The binder covers a surface of loops, strands and helix edges on a bacterial radical SAM core domain-containing protein. The structures are models, and every effect comes from comparing predicted interfaces rather than from measurement.

Target: MHYEGTIIRPPSEADSILLQVSAGCSRNACAFCGAYVGQRFAVIPEGRVFEDIDWAAARLGGNRRLFLCGGDALTLPMERLERVFARVRERLPRVGRVGAYASALGLEGKSRDDLARLASLGLDTVYMGLESGDDAVLEAMNKGSTAGEILAAGRMVMDAGLRLSVTVITGLGGLEGSERHARLTGEALAALSPHHAAALTLIPVPGTPLWRRIREGRFVLPEGPEMVRELRALLEHAHMERGLFLADHASNHVPLRLRMPRDREAGLALLDEALAGRRGLKPESARRL

Starting minibinder: ESDLEFFDRVEDTPEYKEFMRELARAASSGSSSFFSSGSSSPLFFPLWIFAFNGQFFYADGRPLSLSDLRRLFEAWLERRRRR

Computed backbone of the complex, before any changes:
């Protein structure tokens, strides 16, 4: 396997064949993304992708899952994607599920029928970053899309028969923007009702624009208790009609894994218990900014 | 020196950028923990770290803290100097 630069995959793809089709991020402008620090976007030559598929066929042929690595792998032309999927089907016939990242911008050139075509070739799950339902937050972070545009792209993905997993980031609105960020993000998840929603806690990474804003006092990161309160407010508004809501709070307690809508109230109760048991805890020194 | 002051000093250095590339590569290669060459440079980092949505995590899902990142970077620098 040939790997160039950073390889990113969601935790759910940990055991997947990791096939790199691009390096870096096509929209390397996000203010909080640390995984691509010092890396340029590049499309991996098709010949190398095919060599990696053949390598995987010799060693990983029993694997049922493959992940197309690249922060925006579905931005590649349909003709390129079709050839890659055809080679995977030919050489890795036991792979039944293919996952990939996508962005609203990366999907602008693709129709629902294009995505349904990829589904027929083995694409199963699309991972999209929503990050926030608050357009002011998305703009401040240079996301390059509005929440409405991301939701429309996500609906197109699901309408094509694909599974959708979205991520959102607690703390992304800062301390001052926390309530609005939480409410609008929860409402966006309700409106979208993806198959999976993952809530991540913002960790500023040195070398990113967000890190510099924090150092300059232009962004105040919520502390641990404020992050848990924000997640609670987000979940309070996240009236998803179906799907899994997943969250990791950096605590040693059980991570949230909620079947929506059934488990929403139980999830709120767990967060209320965490807030009660964690009242007065100081922020960890490692999270001091 | 606080972690904030430390990273103010190092975030733009070539060494930190190289370290971040190696951290991200190590976080992606969950099938092997070998420090031998393979398709990448020998990896210092534990294979229980992974990358997701621009951030880094332990295998149990806890995010890496700034102090964790500092410890990893300092250890990486020390190993590089010994070689």
């Amino acid at each position: 396997m040939h790997y160039e630069g950073t390889i990113i995959r969601p935790p759910s793809e940990a055991d997947s064949i990791l096939l790199q089709v691009s390096a870096g991020c096509s929209r390397n402008a996000c203010a909080f993304c640390g995984a691509y620090v010092g890396q340029r976007f590049a499309v991996i030559p098709e010949g190398r992708v095919f060599e990696d598929i053949d390598w995987a066929a010799a060693r990983l042929g029993g694997n049922r899952r493959l992940f197309l690595c690249g922060g925006d792998a579905l931005t590649l032309p349909m003709e390129r994607l079709e050839r890659v999927f055809a080679r995977v089907r030919e050489r890795l016939p036991r792979v039944g599920r293919v996952g990939a990242y996508a962005s609203a911008l990366g999907l602008e050139g693709k129709s629902r029928d294009d995505l349904a075509r990829l589904a027929s070739l083995g694409l199963d799950t699309v991972y999209m970053g929503l990050e926030s339902g608050d357009d002011a937050v998305l703009e401040a972070m240079n996301k390059g899309s509005t929440a409405g545009e991301i939701l429309a792209a996500g609906r197109m993905v699901m309408d094509a028969g694909l599974r959708l997993s979205v991520t959102v980031i607690t703390g992304l609105g800062g301390l001052e923007g926390s309530e609005r960020h939480a409410r609008l993000t929860g409402e966006a998840l309700a409106a979208l009702s993806p198959h999976h929603a993952a809530a991540l806690t913002l960790i500023p990474v040195p070398g990113t624009p967000l890190w510099r804003r924090i150092r300059e006092g232009r962004f105040v990161l919520p502390e641990g208790p404020e992050m848990v309160r924000e997640l609670r407010a987000l979940l309070e508004h996240a009236h998803m009609e179906r799907g899994l809501f997943l969250a990791d709070h950096a605590s040693n307690h059980v991570p949230l894994r909620l079947r929506m809508p059934r488990d929403r109230e139980a999830g709120l109760a767990l967060l209320d218990e965490a807030l009660a048991g964690r009242r007065g805890l100081k922020p960890e020194s490692a999270r001091r900014l | 020196e606080s972690d904030l002051e430390f990273f103010d000093r190092v975030e733009d250095t070539p060494e930190y950028k190289e370290f971040m590339r190696e951290l991200a590569r190590a976080a992606s290669s969950g099938s092997s923990s070998f420090f031998s060459s393979g398709s990448s440079s020998p990896l210092f980092f534990p294979l229980w770290i992974f990358a997701f949505n621009g951030q880094f995590f332990y295998a149990d899902g806890r995010p890496l803290s700034l102090s964790d990142l500092r410890r990893l970077f300092e250890a990486w620098l020390e190993r590089r100097r010994r070689r």

All mutations are in the binder. Each mutant is compared with the working design, the best so far, and replaces it only when predicted to bind more tightly.

## Positions 55 and 67

Q55Y+S67I is predicted to weaken binding. Binder Gln55 hydrogen-bonds to the backbone of target Thr201 and Ile203, while binder Ser67 has no lasting contact. The mutant cannot be placed reliably, perhaps because a rigid tyrosine cannot reproduce the amide's bonds.

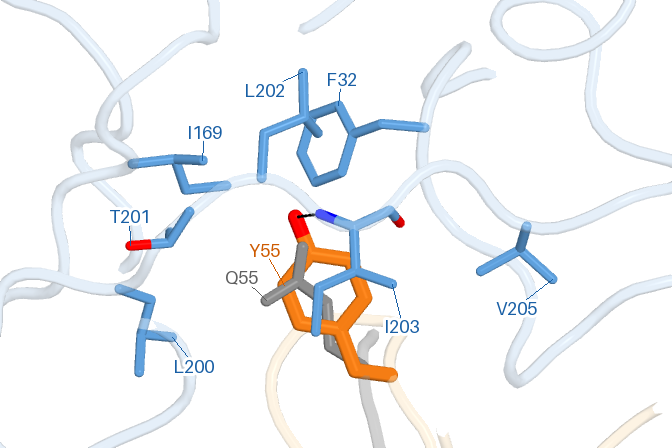
Q55Y near target Thr201 and Ile203, with the old side chain gray, the new orange and target residues blue. Dashes in these pictures mark polar contacts in a single prediction; the text counts only contacts that most of the models share.

## Positions 3 and 66

D3N+L66H leaves predicted binding about the same. Position 3 stays off the interface. Histidine at 66 keeps leucine's contact with target Trp211 and trades Pro206 for a hydrogen bond to the Pro204 backbone, apparently an even exchange.

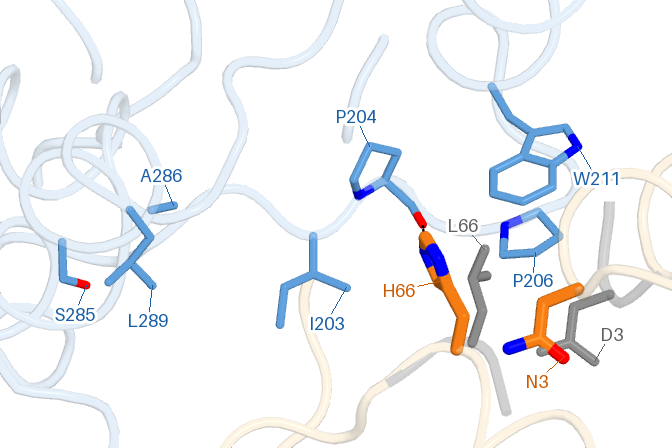
D3N+L66H with target Pro204, Pro206 and Trp211.

## Positions 27, 50, 51 and 55

The A27I+F50D+A51E+Q55N mutant is predicted to bind more weakly, and its position is uncertain. Aspartate replaces a ring that rests on target Arg9 and Pro11, and asparagine shortens the reach of binder Gln55. Either could matter, as could the other mutations.

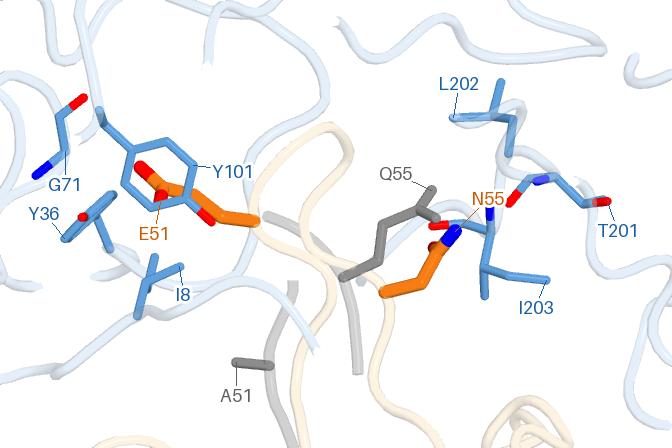
A51E+Q55N laid onto the earlier pose, near target Ile8, Thr201 and Ile203.

## Positions 24, 52, 61 and 64

Weaker binding is predicted for A24M+F52M+G61A+L64F, with no dependable arrangement. Binder Phe52 sits against target Pro10, Pro11, Thr167 and Leu200, where flexible methionine may substitute poorly for a flat ring. The other original residues make smaller contacts.

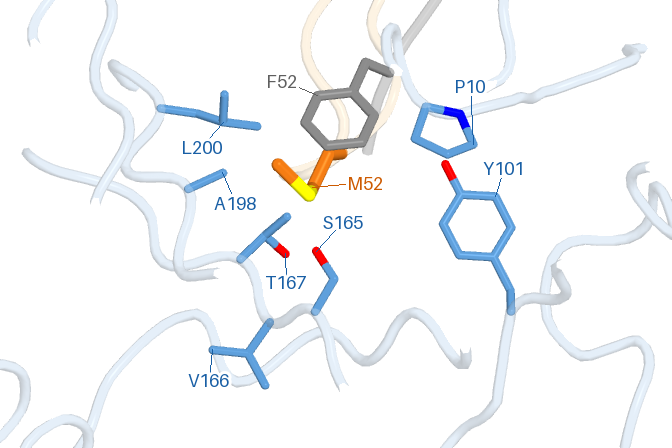
F52M laid onto the earlier pose, near target Pro10, Thr167 and Leu200.

## Positions 21 and 66

R21E+L66A is also predicted to weaken binding. Alanine shortens the side chain lying on target Pro206 and Trp211, and glutamate reverses a charge beside target Val37 and Gly38. Without a settled pose, the cause remains open.

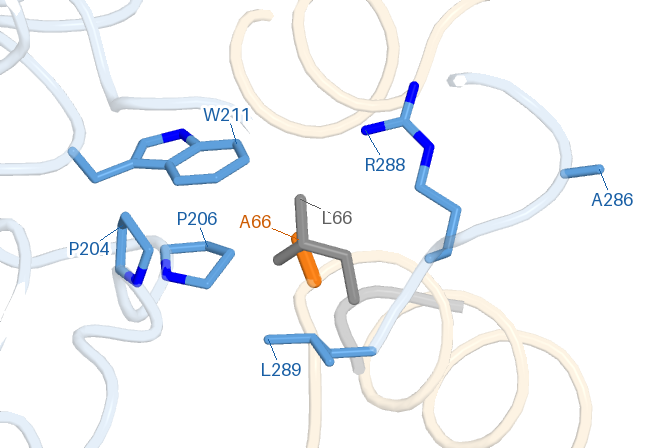
L66A near target Pro206 and Trp211.

## Positions 4 and 52

L4F+F52W is predicted to strengthen binding and becomes the working design. Binder Phe4 retains target Trp211 and reaches Ile214 and Arg215. Binder Trp52 keeps the phenylalanine's partners, adds target Arg9, Tyr101 and Ala198, and hydrogen-bonds to Tyr101. Both larger aromatics plausibly fill spare room, though their contributions are not separated.

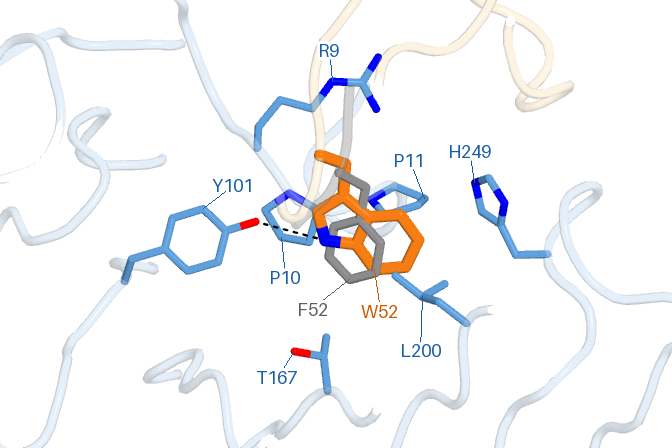
F52W among target Arg9, Pro10, Pro11 and Tyr101.

## Positions 5, 36, 52 and 66

E5Q+S36K+W52I+L66P is predicted to bind far more weakly, with no trustworthy placement. Isoleucine lacks tryptophan's broad face and hydrogen-bond donor, and proline may distort the helix facing target Pro206 and Trp211. Binder positions 5 and 36 have no steady partners to lose.

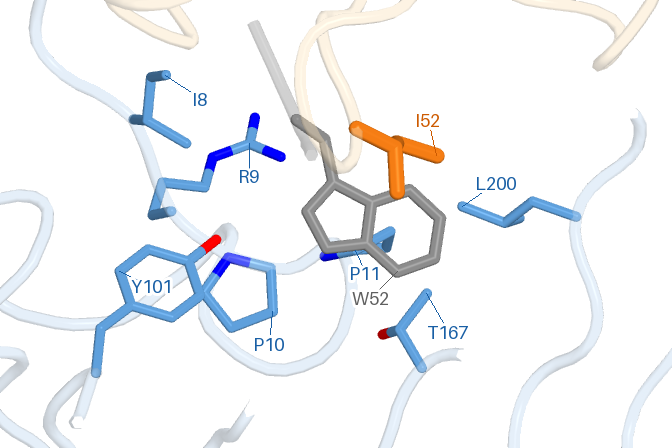
W52I near target Pro10, Pro11 and Tyr101.

## Positions 20, 63, 66 and 69

Binding is predicted to weaken with M20F+P63Q+L66A+L69F. Both new phenylalanines lie against target Val205, and binder Gln63 bonds to the target Thr201 backbone but gives up Ala250. Binder Ala66 loses target Pro206, while binder Glu11 loses its packing against Pro206 and Trp211. These losses may outweigh the gains.

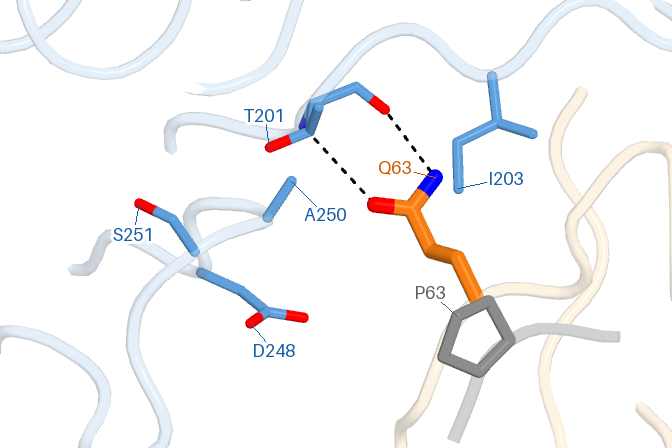
P63Q near target Thr201, Ile203 and Ala250.

## Positions 7, 28, 50 and 54

F7S+S28G+F50R+G54I is predicted to weaken binding sharply, leaving the pose unresolved. Serine removes the ring covering target Pro206 and Trp211, glycine may loosen the helix beside target Thr6 and Ile7, and arginine brings like charge toward target Arg9. Isoleucine could crowd the backbone bond between binder Gly54 and target Gly34.

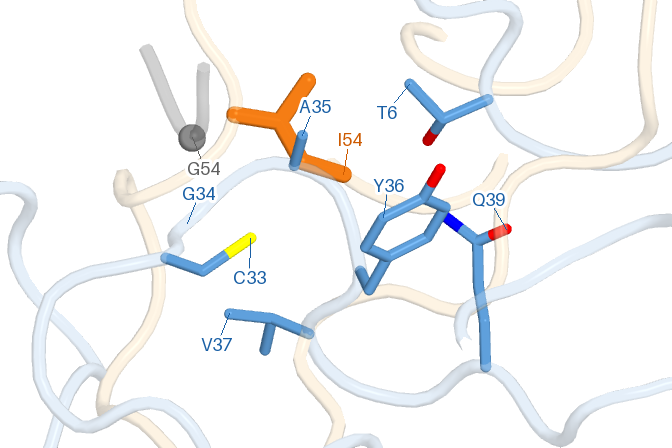
G54I laid onto the earlier pose, near target Gly34 and Ala35.

## Positions 33 and 67

With S33T+S67A, predicted binding is essentially unchanged. Neither position holds a steady target contact before or after, which probably explains the indifference.

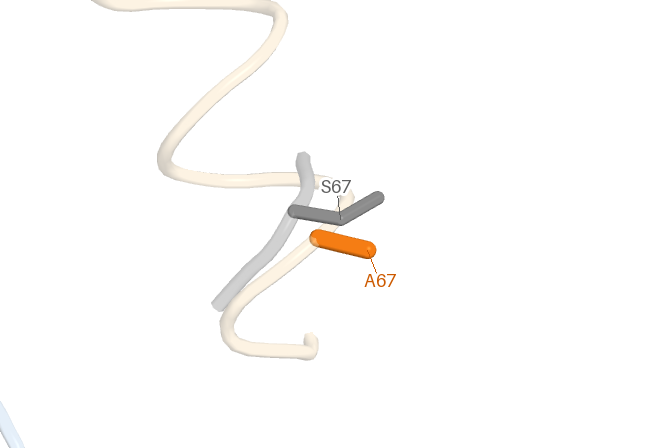
S67A, with no target residue close enough to draw.

## Positions 29, 35, 50 and 51

S29A+F35E+F50M+A51F is predicted to bind more tightly and is carried forward. In the binder's first strand, Met50 extends from target Arg9 to Pro11 and Ala14, and Phe51 settles against target Cys33 and Ala35, turning glancing contacts into nonpolar packing. The pose shifts, adding a salt bridge from binder Asp12 to target Arg215 and a backbone bond from binder Ala27 to target Arg9.

These gains apparently outweigh the losses: binder positions 29 and 35 leave target Tyr3 and Trp55, respectively, and binder Trp52 loses its hydrogen bond to target Tyr101.

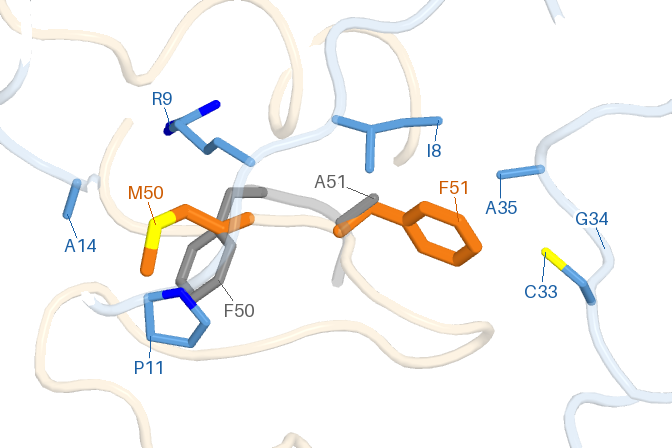
F50M+A51F with target Arg9, Pro11, Ala14, Cys33 and Ala35.

## Positions 16, 35, 51 and 63

For Y16M+E35I+F51N+P63Q, the prediction is weaker binding. Methionine lacks the hydroxyl with which binder Tyr16 can bond to the target Pro206 backbone. Binder Asn51 loses target Cys33, and binder Gln63 loses target Ile203 and His249 through Ser251. Their new bonds to the target's Arg9 and Thr201 backbones seem insufficient compensation, and binder Ile35 finds no partner.

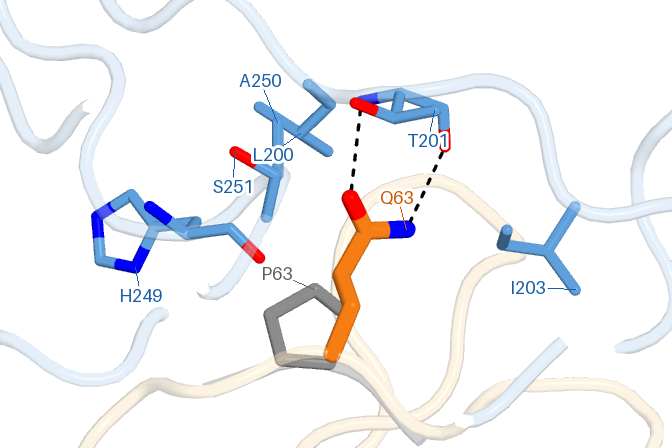
P63Q near target Thr201, Ile203 and His249.

## Positions 11, 48, 53 and 68

E11A+W48Q+N53F+D68E is predicted to bind much more weakly and cannot be positioned with confidence. Binder Glu11 forms a salt bridge with target Arg215 and bonds to the Gly207 backbone, while binder Asn53 hydrogen-bonds to target Glu131 and Thr167. Nonpolar replacements cannot supply these side-chain bonds, a likely cause, since the other positions lack stable contacts.

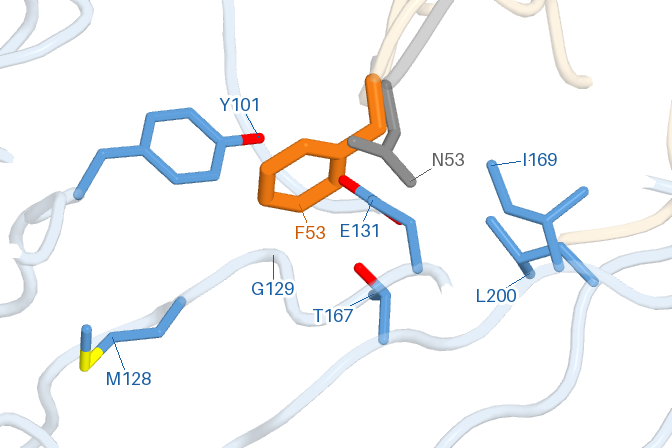
N53F near target Glu131 and Thr167.

## Positions 24, 30, 31 and 32

A24F+G30P+S31F+S32N is predicted to strengthen binding greatly, giving a new working design. Binder Phe24 reaches target Ala35. In the following loop, Pro30 lies against target Tyr3 and Leu18, Phe31 moves from target Leu18 to Ala14, and Asn32 hydrogen-bonds to the backbone of target Asp15 and Ser16, which serine only grazes. A backbone bond to target Arg9 now comes from binder position 29 instead of 30. Together, the mutations may stiffen a flexible loop and broaden its grip.

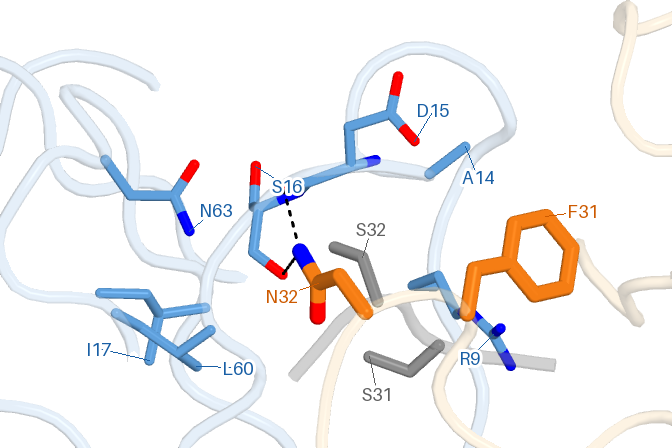
S31F+S32N beside target Ala14, Asp15 and Ser16.

## Positions 7 and 63

The F7L+P63D mutant is predicted to bind more weakly. Binder Leu7 still meets target Pro206 and Trp211, and binder Asp63 still meets target Ile203, so direct contacts explain little. Nearby, binder Glu11 loses packing and binder Asp12 loses its bridge to target Arg215, suggesting a poorer fit around the first helix.

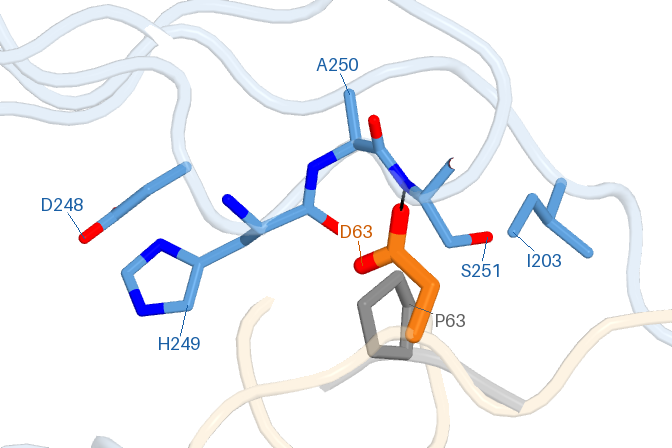
P63D near target Ile203 and Asp248.

## Positions 33 and 48

Tighter binding is predicted for S33T+W48R, which is kept. Threonine's extra methyl group may explain why position 33 now reaches target Leu60 as well as Trp55. In the earlier S33T mutant, this position had no steady contact. Binder Arg48, unlike the tryptophan, brushes target Asp15 and could add electrostatic attraction.

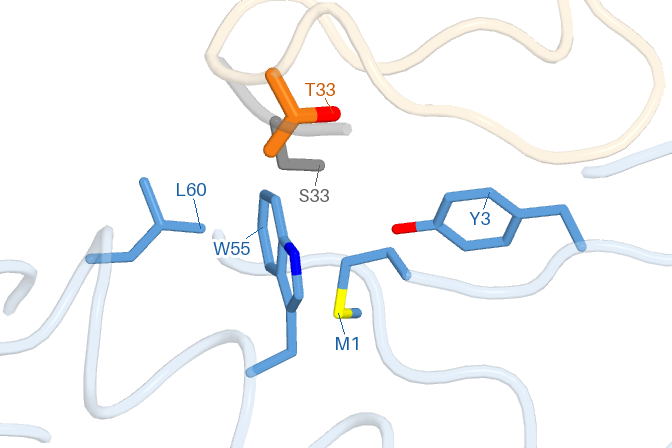
S33T with target Trp55 and Leu60.

## Positions 29, 35, 55 and 68

A29V+E35D+Q55D+D68R is predicted to weaken binding. Aspartate at 55 is shorter than glutamine and lacks its amide donor, losing the bond to the target Thr201 backbone and most packing against Leu200 and Ile203. Binder Phe57 also leaves target Leu200. New contacts from binder Arg68 to target Leu289 and binder Arg48 to target Asp15 apparently do not compensate.

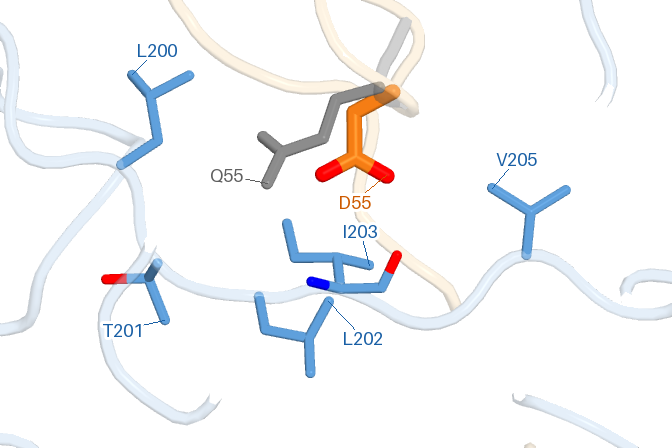
Q55D near target Leu200, Thr201 and Ile203.

## What the target favors

The best design combines L4F+F52W, S29A+F35E+F50M+A51F, A24F+G30P+S31F+S32N and S33T+W48R. It has a confidently modelled interface and is predicted to bind far more tightly than the start.

Final design: ESDFEFFDRVEDTPEYKEFMRELFRAASAPFNTFESSGSSSPLFFPLRIMFWNGQFFYADGRPLSLSDLRRLFEAWLERRRRR

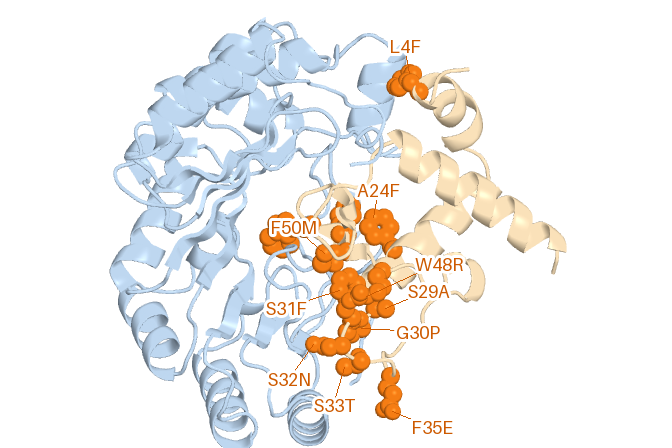
The final complex, with the target pale blue, the binder pale orange and side chains differing from the start as orange spheres.

Because mutations came in groups, the preferences at single positions are inferences. Around target Pro206, Trp211 and Arg215, the predictions favor aromatics at binder positions 4, 7 and 16, acids at 8, 11 and 12, and leucine or histidine at 66. Around target Arg9, Pro11, Ala35 and Tyr101, they favor bulky nonpolar side chains: binder Phe24, Met50, Phe51 and Trp52. The binder loop does best with Pro30, Phe31 and Thr33 for packing and Asn32 for backbone bonds.

The predictions also favor keeping the amides of binder Asn53 and Gln55, which face target Glu131 and the Thr201 backbone, along with binder Pro63 against target Ile203. They argue against shrinking the side chains at 7, 52 or 66, charging position 50, or making 11 or 53 nonpolar. Every mutant replacing binder Gln55 or Pro63 is predicted to bind more weakly, even where new contacts appear.